Designing a minibinder against a Shewanella HypC-family chaperone

The site on this target posed a mixed chemical problem. A helix carried oily side chains among charged and polar ones, and beside it lay an N-terminal loop and the edge of a sheet. A binder had to cover the nonpolar patches without stranding the charges and hydrogen-bonding groups around them.

The target was a HypC/HybG/HupF family hydrogenase formation chaperone from Shewanella: MCLSIPSKVVELHPDEQAVTVDTMGVKRKVSSHLLAEPLALDDYVLIHIGFVMNKIDKADAMESLALYKEIVSKLEQQEREA

The starting design was an 81-residue helical minibinder: SDSDDIVERFIRVLENFSDVPEEKIEELRRKLRRGDRREALRAIIEILEQQKEENDDPEIRSIIDALIRKFENMLREAENQ

Modelled complex:
């Protein structure tokens, strides 16, 4: 599996077999139909082509996202100062 | 310090959230233990360029570009010491 970015479950749509996820501030509704286990709010998942692939460890997901957010924030700051 | 922390944190990300072979992860860690920081940064940038070629998701590609730019800036700072 190539490099991936964790997505946080922020809304459940059980009557549609879907969830809304937040990926670095971008929200999108994705199908959970392929996942055999239940999802809950604040679960972290990997997404592929509009589908939830699997749940991931929350601590690992949060560490990864914190790094990505820190790097993006610093680059945006540097660009504004140019 | 902060720069070393970012490199170590990213190596853990590669370990947990990529298909980079464990042997390559261990090689990066060995370079850091030896103080071969510039070599470690060059290797990380090469890995990210390959990961970008393999990823079609625009959001992931945008994050990879940000990571490459960050590590390129760090490499320039290390070379100017």
């Amino acid at each position: 599996m190539c490099l991936s970015i964790p997505s946080k479950v922020v809304e459940l749509h059980p009557d549609e077999q879907a969830v809304t996820v937040d990926t670095m501030g971008v929200k999108r509704k994705v199908s959970s139909h392929l996942l055999a286990e239940p999802l809950a709010l604040d679960d972290y998942v990997l997404i592929h082509i509009g589908f939830v692939m699997n749940k991931i460890d929350k601590a690992d997901a949060m560490e990864s996202l914190a790094l990505y957010k820190e790097i993006v924030s610093k680059l945006e700051q540097q660009e504004r100062e140019a | 310090s902060d720069s070393d922390d970012i490199v170590e944190r990213f190596i853990r990300v590669l370990e947990n959230f990529s298909d980079v072979p464990e042997e390559k992860i261990e090689e990066l860690r060995r370079k850091l233990r030896r103080g071969d920081r510039r070599e470690a940064l060059r290797a990380i940038i090469e890995i990210l360029e390959q990961q970008k070629e393999e990823n079609d998701d625009p959001e992931i590609r945008s994050i990879i570009d940000a990571l490459i730019r960050k590590f390129e800036n760090m490499l320039r700072e290390a070379e100017n010491q």

All structures and binding effects described here were predicted by a model, and none was measured in an experiment. Each round edited the best binder so far, called the incumbent, and was compared with it.

Round 1. Together, E8A and V13D were predicted to be harmless but no improvement, and the starting design remained the incumbent. Binder position 8 had no lasting contact either way. In the first helix, Val13 had rested against the target's Ser64 and Tyr68, and Asp13 added hydrogen bonds to both. The cost of taking a carboxylate out of water may have offset that gain.

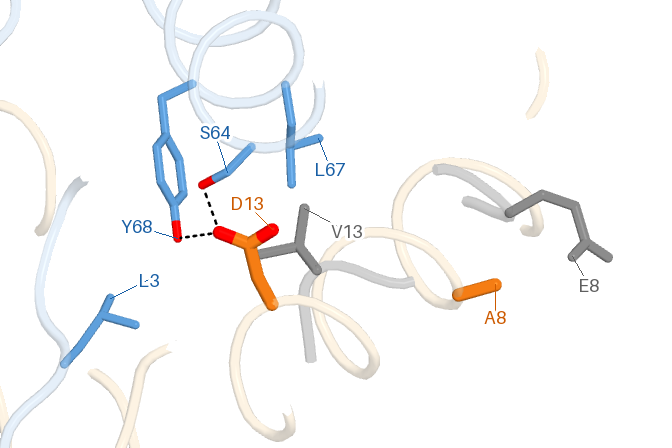
V13D, made with E8A, near target Leu3, Ser64, Leu67 and Tyr68, with the old side chain gray, the new one orange and target residues blue. The close-ups each come from a single predicted structure, whose polar contacts are dashed; the text counts only contacts that most of the models share.

Round 2. The pair R9N and E54D scored far below the incumbent and was dropped. Binder Arg9 had laid its long stem against target Leu67 and formed a salt bridge with Glu70, while Glu54, in the third helix, had touched target Cys2. Both replacements were shorter and Asn lacked the charge, but the variant could not be placed reliably, and neither edit could be blamed alone.

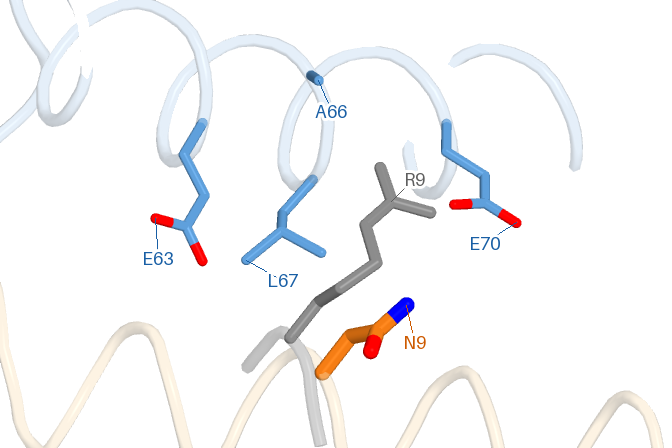
R9N with target Glu63, Ala66, Leu67 and Glu70.

Round 3. A66F was expected to hurt badly and was discarded. Ala66, in the binder's fourth helix, had only grazed the target's Ile71, Val72 and Leu75. Those oily neighbours might have suited a ring, yet no dependable complex emerged, suggesting that Phe was too bulky for the gap.

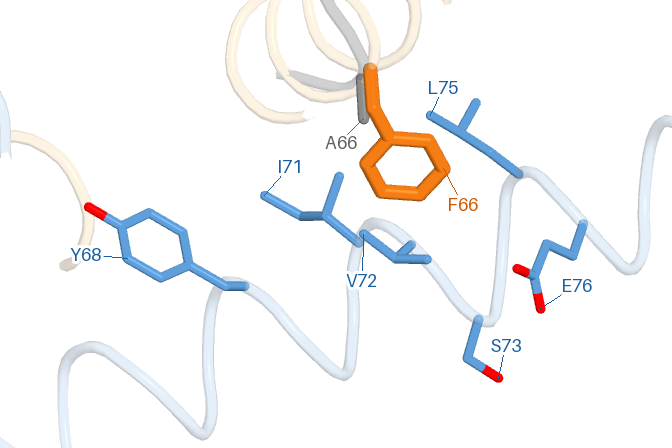
A66F laid onto the earlier design's pose, near target Tyr68, Ile71, Val72 and Leu75.

Round 4. Combining R9Q with R12E was predicted to be very harmful, so the incumbent stayed. The binder's Arg9 and Arg12 had formed salt bridges with target Glu70 and Glu63, respectively. The variant's placement was uncertain, but removing both positive charges and adding a negative one plausibly made the first helix a poor match for this acidic stretch.

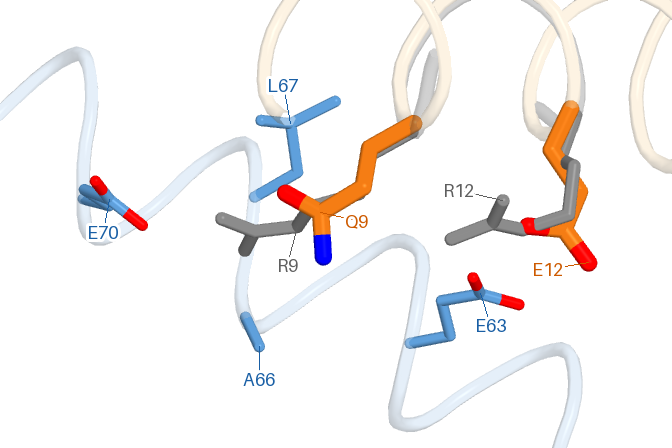
R9Q and R12E laid onto the earlier design's pose, near target Glu63, Leu67 and Glu70.

Round 5. With E54M and I63V, the design scored level with the incumbent, and neither edit was kept. Binder Met54 touched target Cys2 as Glu had. In the fourth helix, Val63 retained the contacts of Ile with target Ile5, Met24 and Tyr68, so this nonpolar patch apparently accepted a slightly smaller branched side chain.

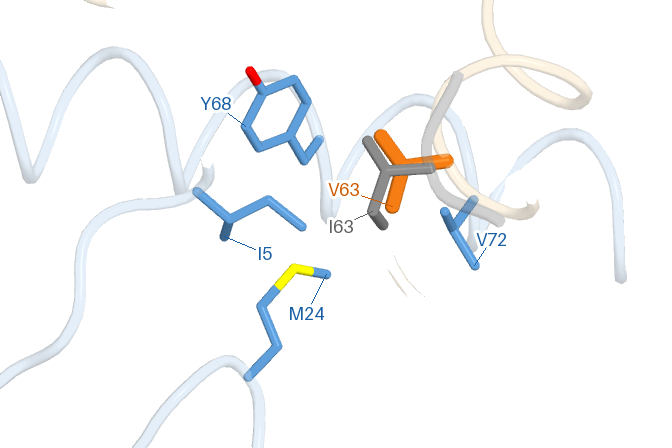
I63V with target Ile5, Met24, Tyr68 and Val72.

Round 6. E59V was expected to help, and the variant became the incumbent. Glu59, early in the binder's fourth helix, had merely brushed target Ile5 and Val26. Val59 settled against Thr23, Val26 and Arg28 on the target's strands, and binder Asn55 gained a hydrogen bond to the backbone of target Leu3. A compact nonpolar group probably covered this surface better than a carboxylate that preferred water.

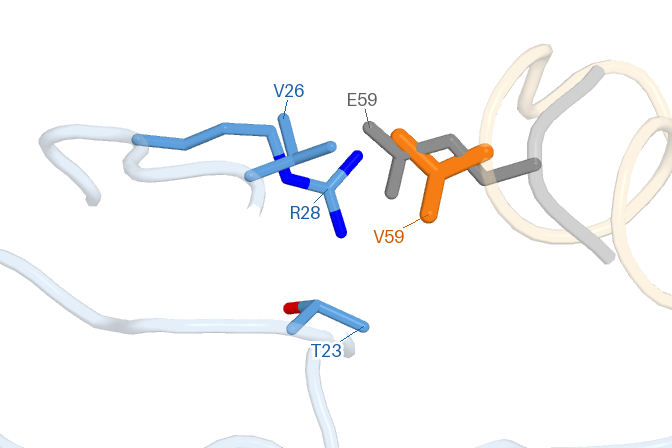
E59V with target Thr23, Val26 and Arg28.

Round 7. D2E with V13Q scored far above the incumbent, and both were carried forward. Binder Asp2 had scarcely reached target Lys74, whereas the longer Glu2 formed a salt bridge with it. Where Val13 had touched target Ser64, Gln13 hydrogen-bonded to it and also lay against Tyr68, which binder Phe10 now met too. A neutral amide offered polar bonding without the charge of Asp, although the credit could not be divided between the edits.

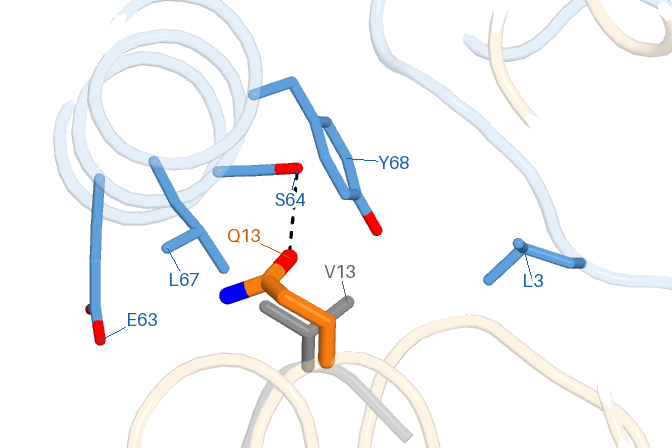
V13Q with target Glu63, Ser64, Leu67 and Tyr68.

Round 8. Q13M and L48I were together predicted to be strongly harmful and were set aside. Binder Met13 touched target Leu67 and Tyr68 but gave up the hydrogen bond to Ser64. Position 48, in the third helix, only skimmed target Leu3 as either Leu or Ile. Binder Phe17 also lost its backbone pairing with target Ser4. The missing polar bonds offered one explanation, but Ile48 might also have disturbed the binder's own packing.

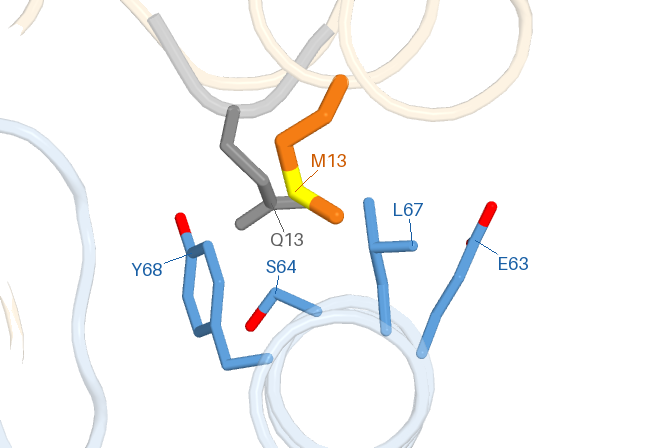
Q13M with target Ser64, Leu67 and Tyr68.

Round 9. Q51L was expected neither to help nor to hurt, and was not adopted. Gln51, in the binder's third helix, had touched target Leu3 and hydrogen-bonded to its backbone. Leu51 instead spread across target Met1, Cys2 and Leu3. Binder Glu54 gained a hydrogen bond to the Met1 backbone while Asp19 lost its own, so the changes seemed to balance.

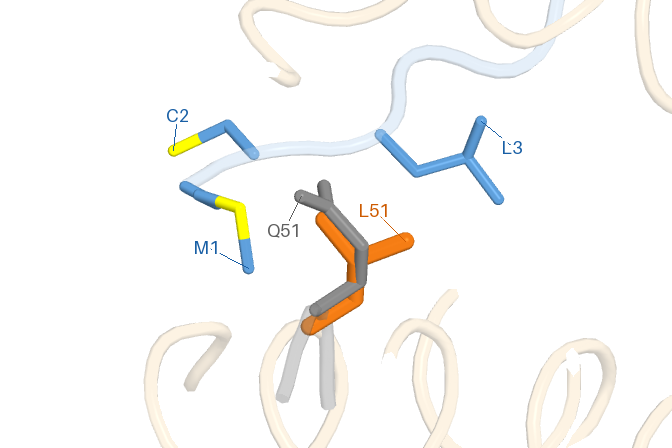
Q51L with target Met1, Cys2 and Leu3.

Round 10. E77A was predicted to be harmless, with no gain to justify keeping it. Glu77, late in the binder's fourth helix, had been only marginally in contact with target Gln78, and Ala77 had no lasting partner. This position appeared to lie outside the working interface.

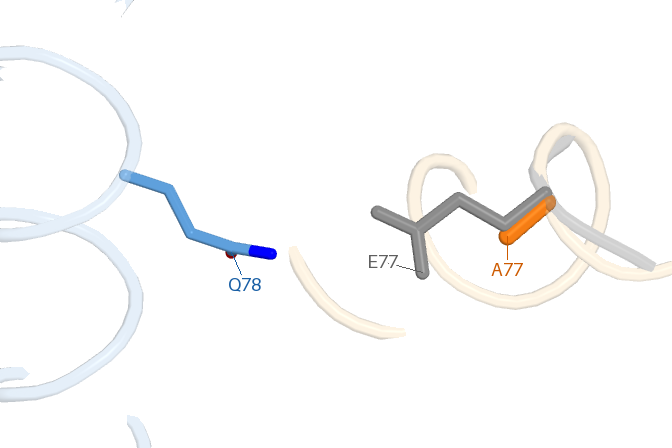
E77A with target Gln78.

Round 11. The edits N16R and D56E scored about even with the incumbent, which stood. Binder Asn16, at the end of the first helix, had no regular partner, but Arg16 formed salt bridges with target Asp60 and Glu63. Meanwhile, binder Phe17 lost touch with Asp60, and loop position 56 stayed clear of the target. Exposed salt bridges compete with water, which may explain why these earned nothing overall.

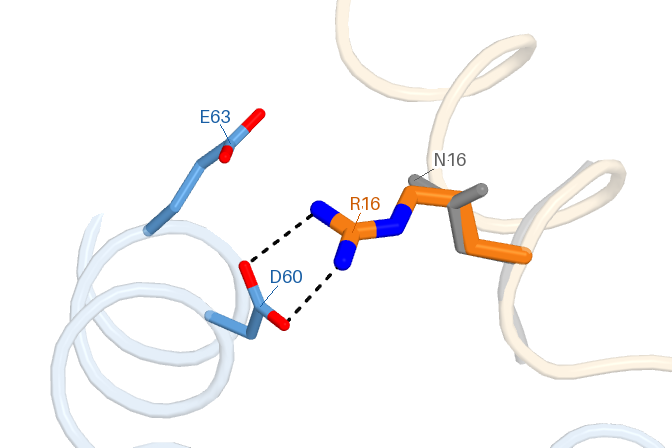
N16R with target Asp60 and Glu63.

Round 12. R12Y was expected to make little difference and was left out. Binder Tyr12 found nothing to replace the salt bridge from Arg12 to target Glu63, and binder Asn55 lost its hydrogen bond to target Leu3. That salt bridge therefore seemed dispensable, pointing to the loss of Arg9 or the added negative charge as the trouble in round 4.

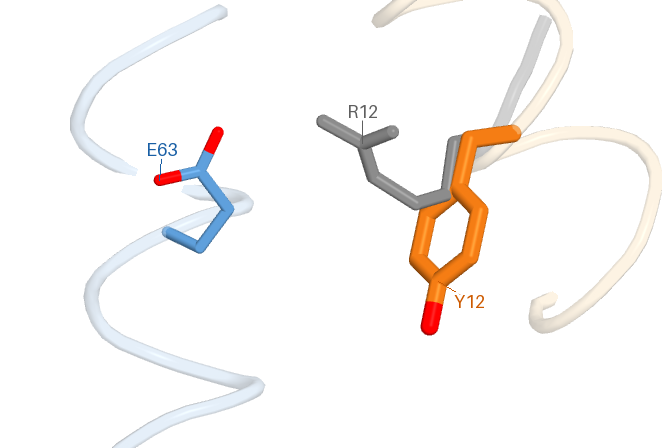
R12Y with target Glu63.

Round 13. On its own, L48Y scored far below the incumbent and was rejected. Binder Tyr48 pressed against target Leu3, which Leu48 had hardly reached, while binder Gln13 shifted from target Tyr68 toward Leu67. The large ring may have pushed the interface out of alignment. Since the Ile variant had also fared poorly, the shape of Leu itself may have mattered.

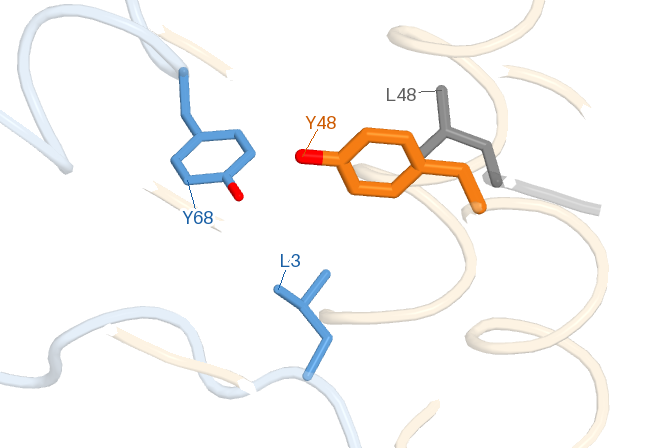
L48Y with target Leu3 and Tyr68.

Round 14. N16R, paired with I47V, was predicted to be harmless but of no benefit, leaving the incumbent in place. Binder Arg16 again bridged to target Asp60 and Glu63, and binder Phe17 again left Asp60. Position 47, in the third helix, did not engage the target with either side chain. The repeat suggested that Arg16 simply traded one interaction for others.

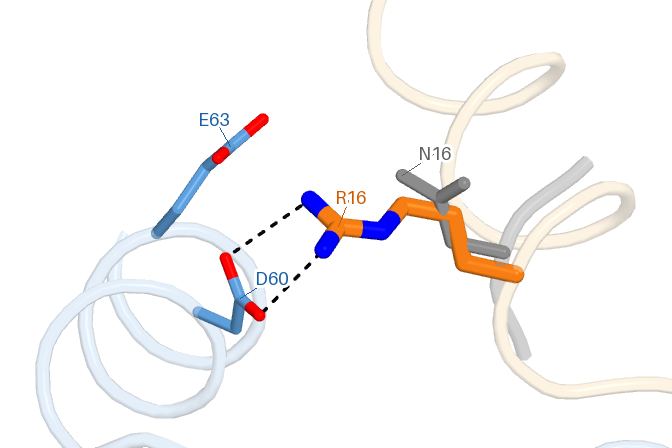
N16R, from the variant with I47V, beside target Asp60 and Glu63.

Round 15. F10M and K70F were jointly predicted to be helpful, giving a new incumbent. Binder Met10 kept the contacts of Phe with target Leu67 and Tyr68. In the fourth helix, Lys70 had touched target Ile71, and Phe70 covered both Ile71 and Lys74. Binder Phe71 and Ile6 also reached target Ile71 and Lys74, respectively. Replacing a positive charge near Lys74 with a ring was a plausible source of the gain, though neither edit was tried alone.

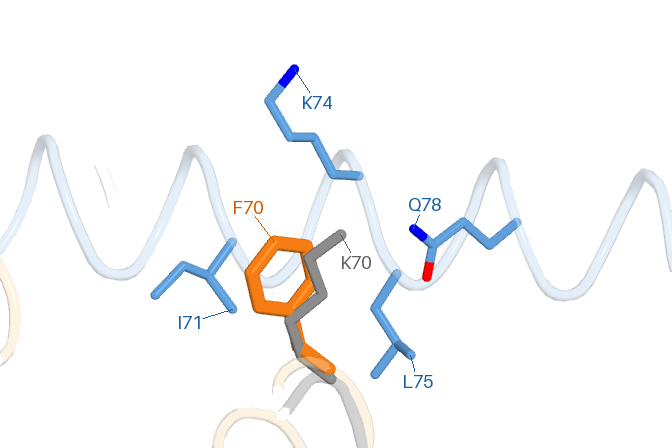
K70F with target Ile71, Lys74, Leu75 and Gln78.

Round 16. R9Y combined with A66N was expected to hurt, and both were dropped. Binder Tyr9 still touched target Leu67 but lacked the salt bridge to Glu70, and binder Met10 slipped off Leu67. Asn66 put a polar amide against the target's oily Val72 and Leu75. Either edit could have been responsible, although every variant lacking Arg9 had now done poorly.

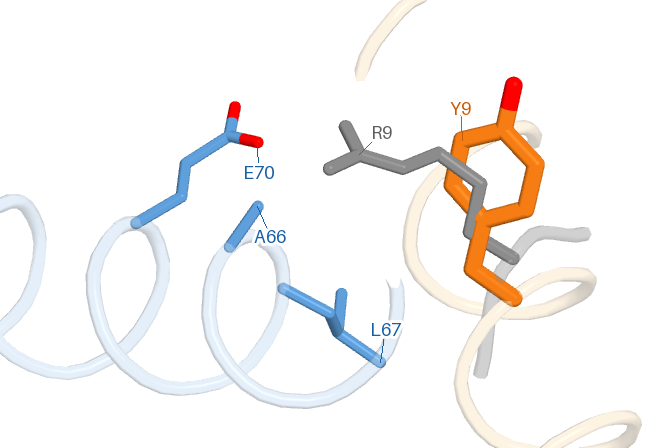
R9Y with target Ala66, Leu67 and Glu70.

Round 17. The design carrying R12Q and I60V scored roughly the same as the incumbent and did not replace it. Binder Gln12 gave up the salt bridge to target Glu63, again with no evident cost. In the fourth helix, Val60 met target Ile5 just as Ile had, suggesting that either branched side chain could serve there.

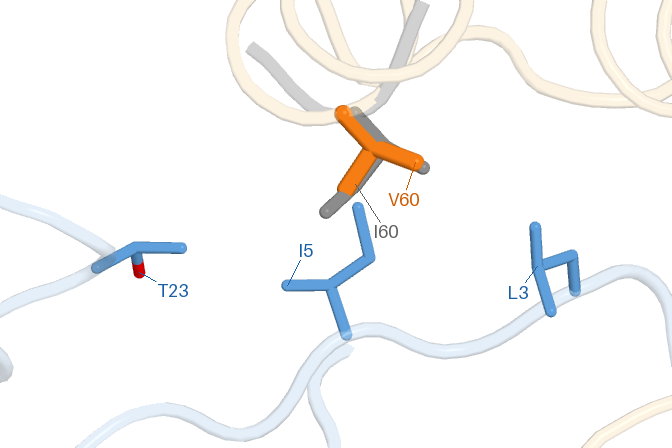
I60V with target Leu3, Ile5 and Thr23.

Round 18. Q13T with L28A was predicted to be harmful, so the incumbent was retained. Binder Gln13 had hydrogen-bonded to target Ser64 and Tyr68, whereas the shorter Thr13 only leaned on Tyr68, and binder Met10 lost contact with that ring. Position 28, in the second helix, did not meet the target, but trimming it might have loosened the binder's fold, so the cause remained open.

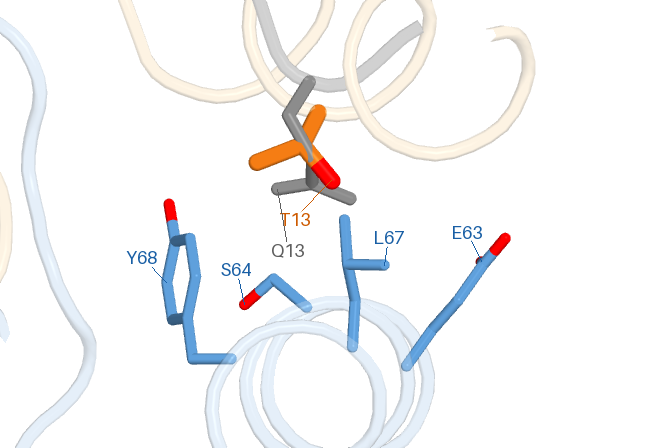
Q13T with target Ser64, Leu67 and Tyr68.

Round 19. F17L and E54V were expected to have no net effect and were not kept. In the binder's loop, Leu17 preserved the backbone pairing with target Ser4, though it lost a further hydrogen bond to that residue and touched target Ile56 instead of Asp60. Binder Val54 closed on target Cys2 as binder Gln51 and Asn55 withdrew from it. The backbone pairing, which needed no particular side chain, may have kept the loop anchored.

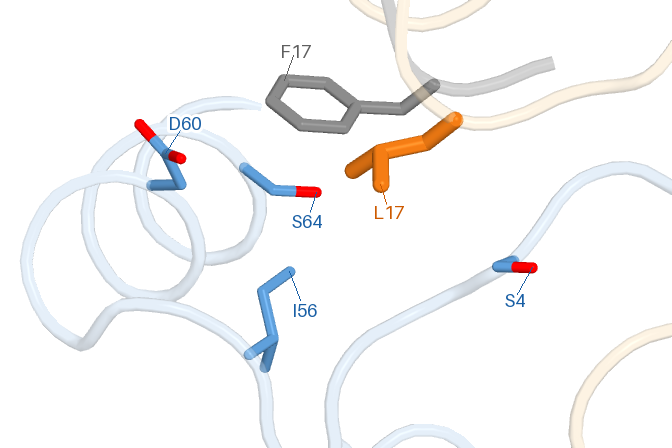
F17L with target Ser4, Ile56, Asp60 and Ser64.

The best design was the incumbent from round 15, carrying D2E, F10M, V13Q, E59V and K70F. It scored far above the start, and its interface was predicted with confidence.

Its sequence was: SESDDIVERMIRQLENFSDVPEEKIEELRRKLRRGDRREALRAIIEILEQQKEENDDPVIRSIIDALIRFFENMLREAENQ

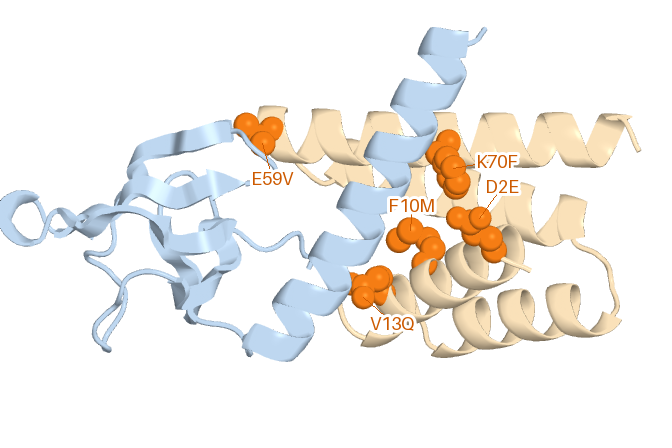
The final complex, with the target pale blue, the binder pale orange and the side chains that differ from the start as orange spheres.

Along the target's helix, the predictions favored nonpolar cover with well-placed polar partners. The binder's first helix supplied Arg9 for target Leu67 and Glu70, Met10 for Leu67 and Tyr68, the long neutral Gln13 for Ser64 and Tyr68, and Glu2 for Lys74. Its fourth helix was best largely oily, with Val59 on the target's strands, Ile or Val at 60 and 63 over target Ile5, and Leu67, Phe70 and Phe71 around target Ile71. Binder residues 17 to 19 and Gln51 held the target's N-terminal loop, partly through backbone hydrogen bonds. Of the retained edits, only E59V had been shown to help the prediction by itself.

The predictions argued most directly against bulky rings at binder positions 48 and 66. Paired edits also cautioned against removing Arg9 or replacing Gln13 with Met or Thr. Salt bridges from positions 12 and 16 to the target's Asp60 and Glu63 offered little predicted benefit, so a new contact was worth seeking mainly where it fitted without displacing those already made.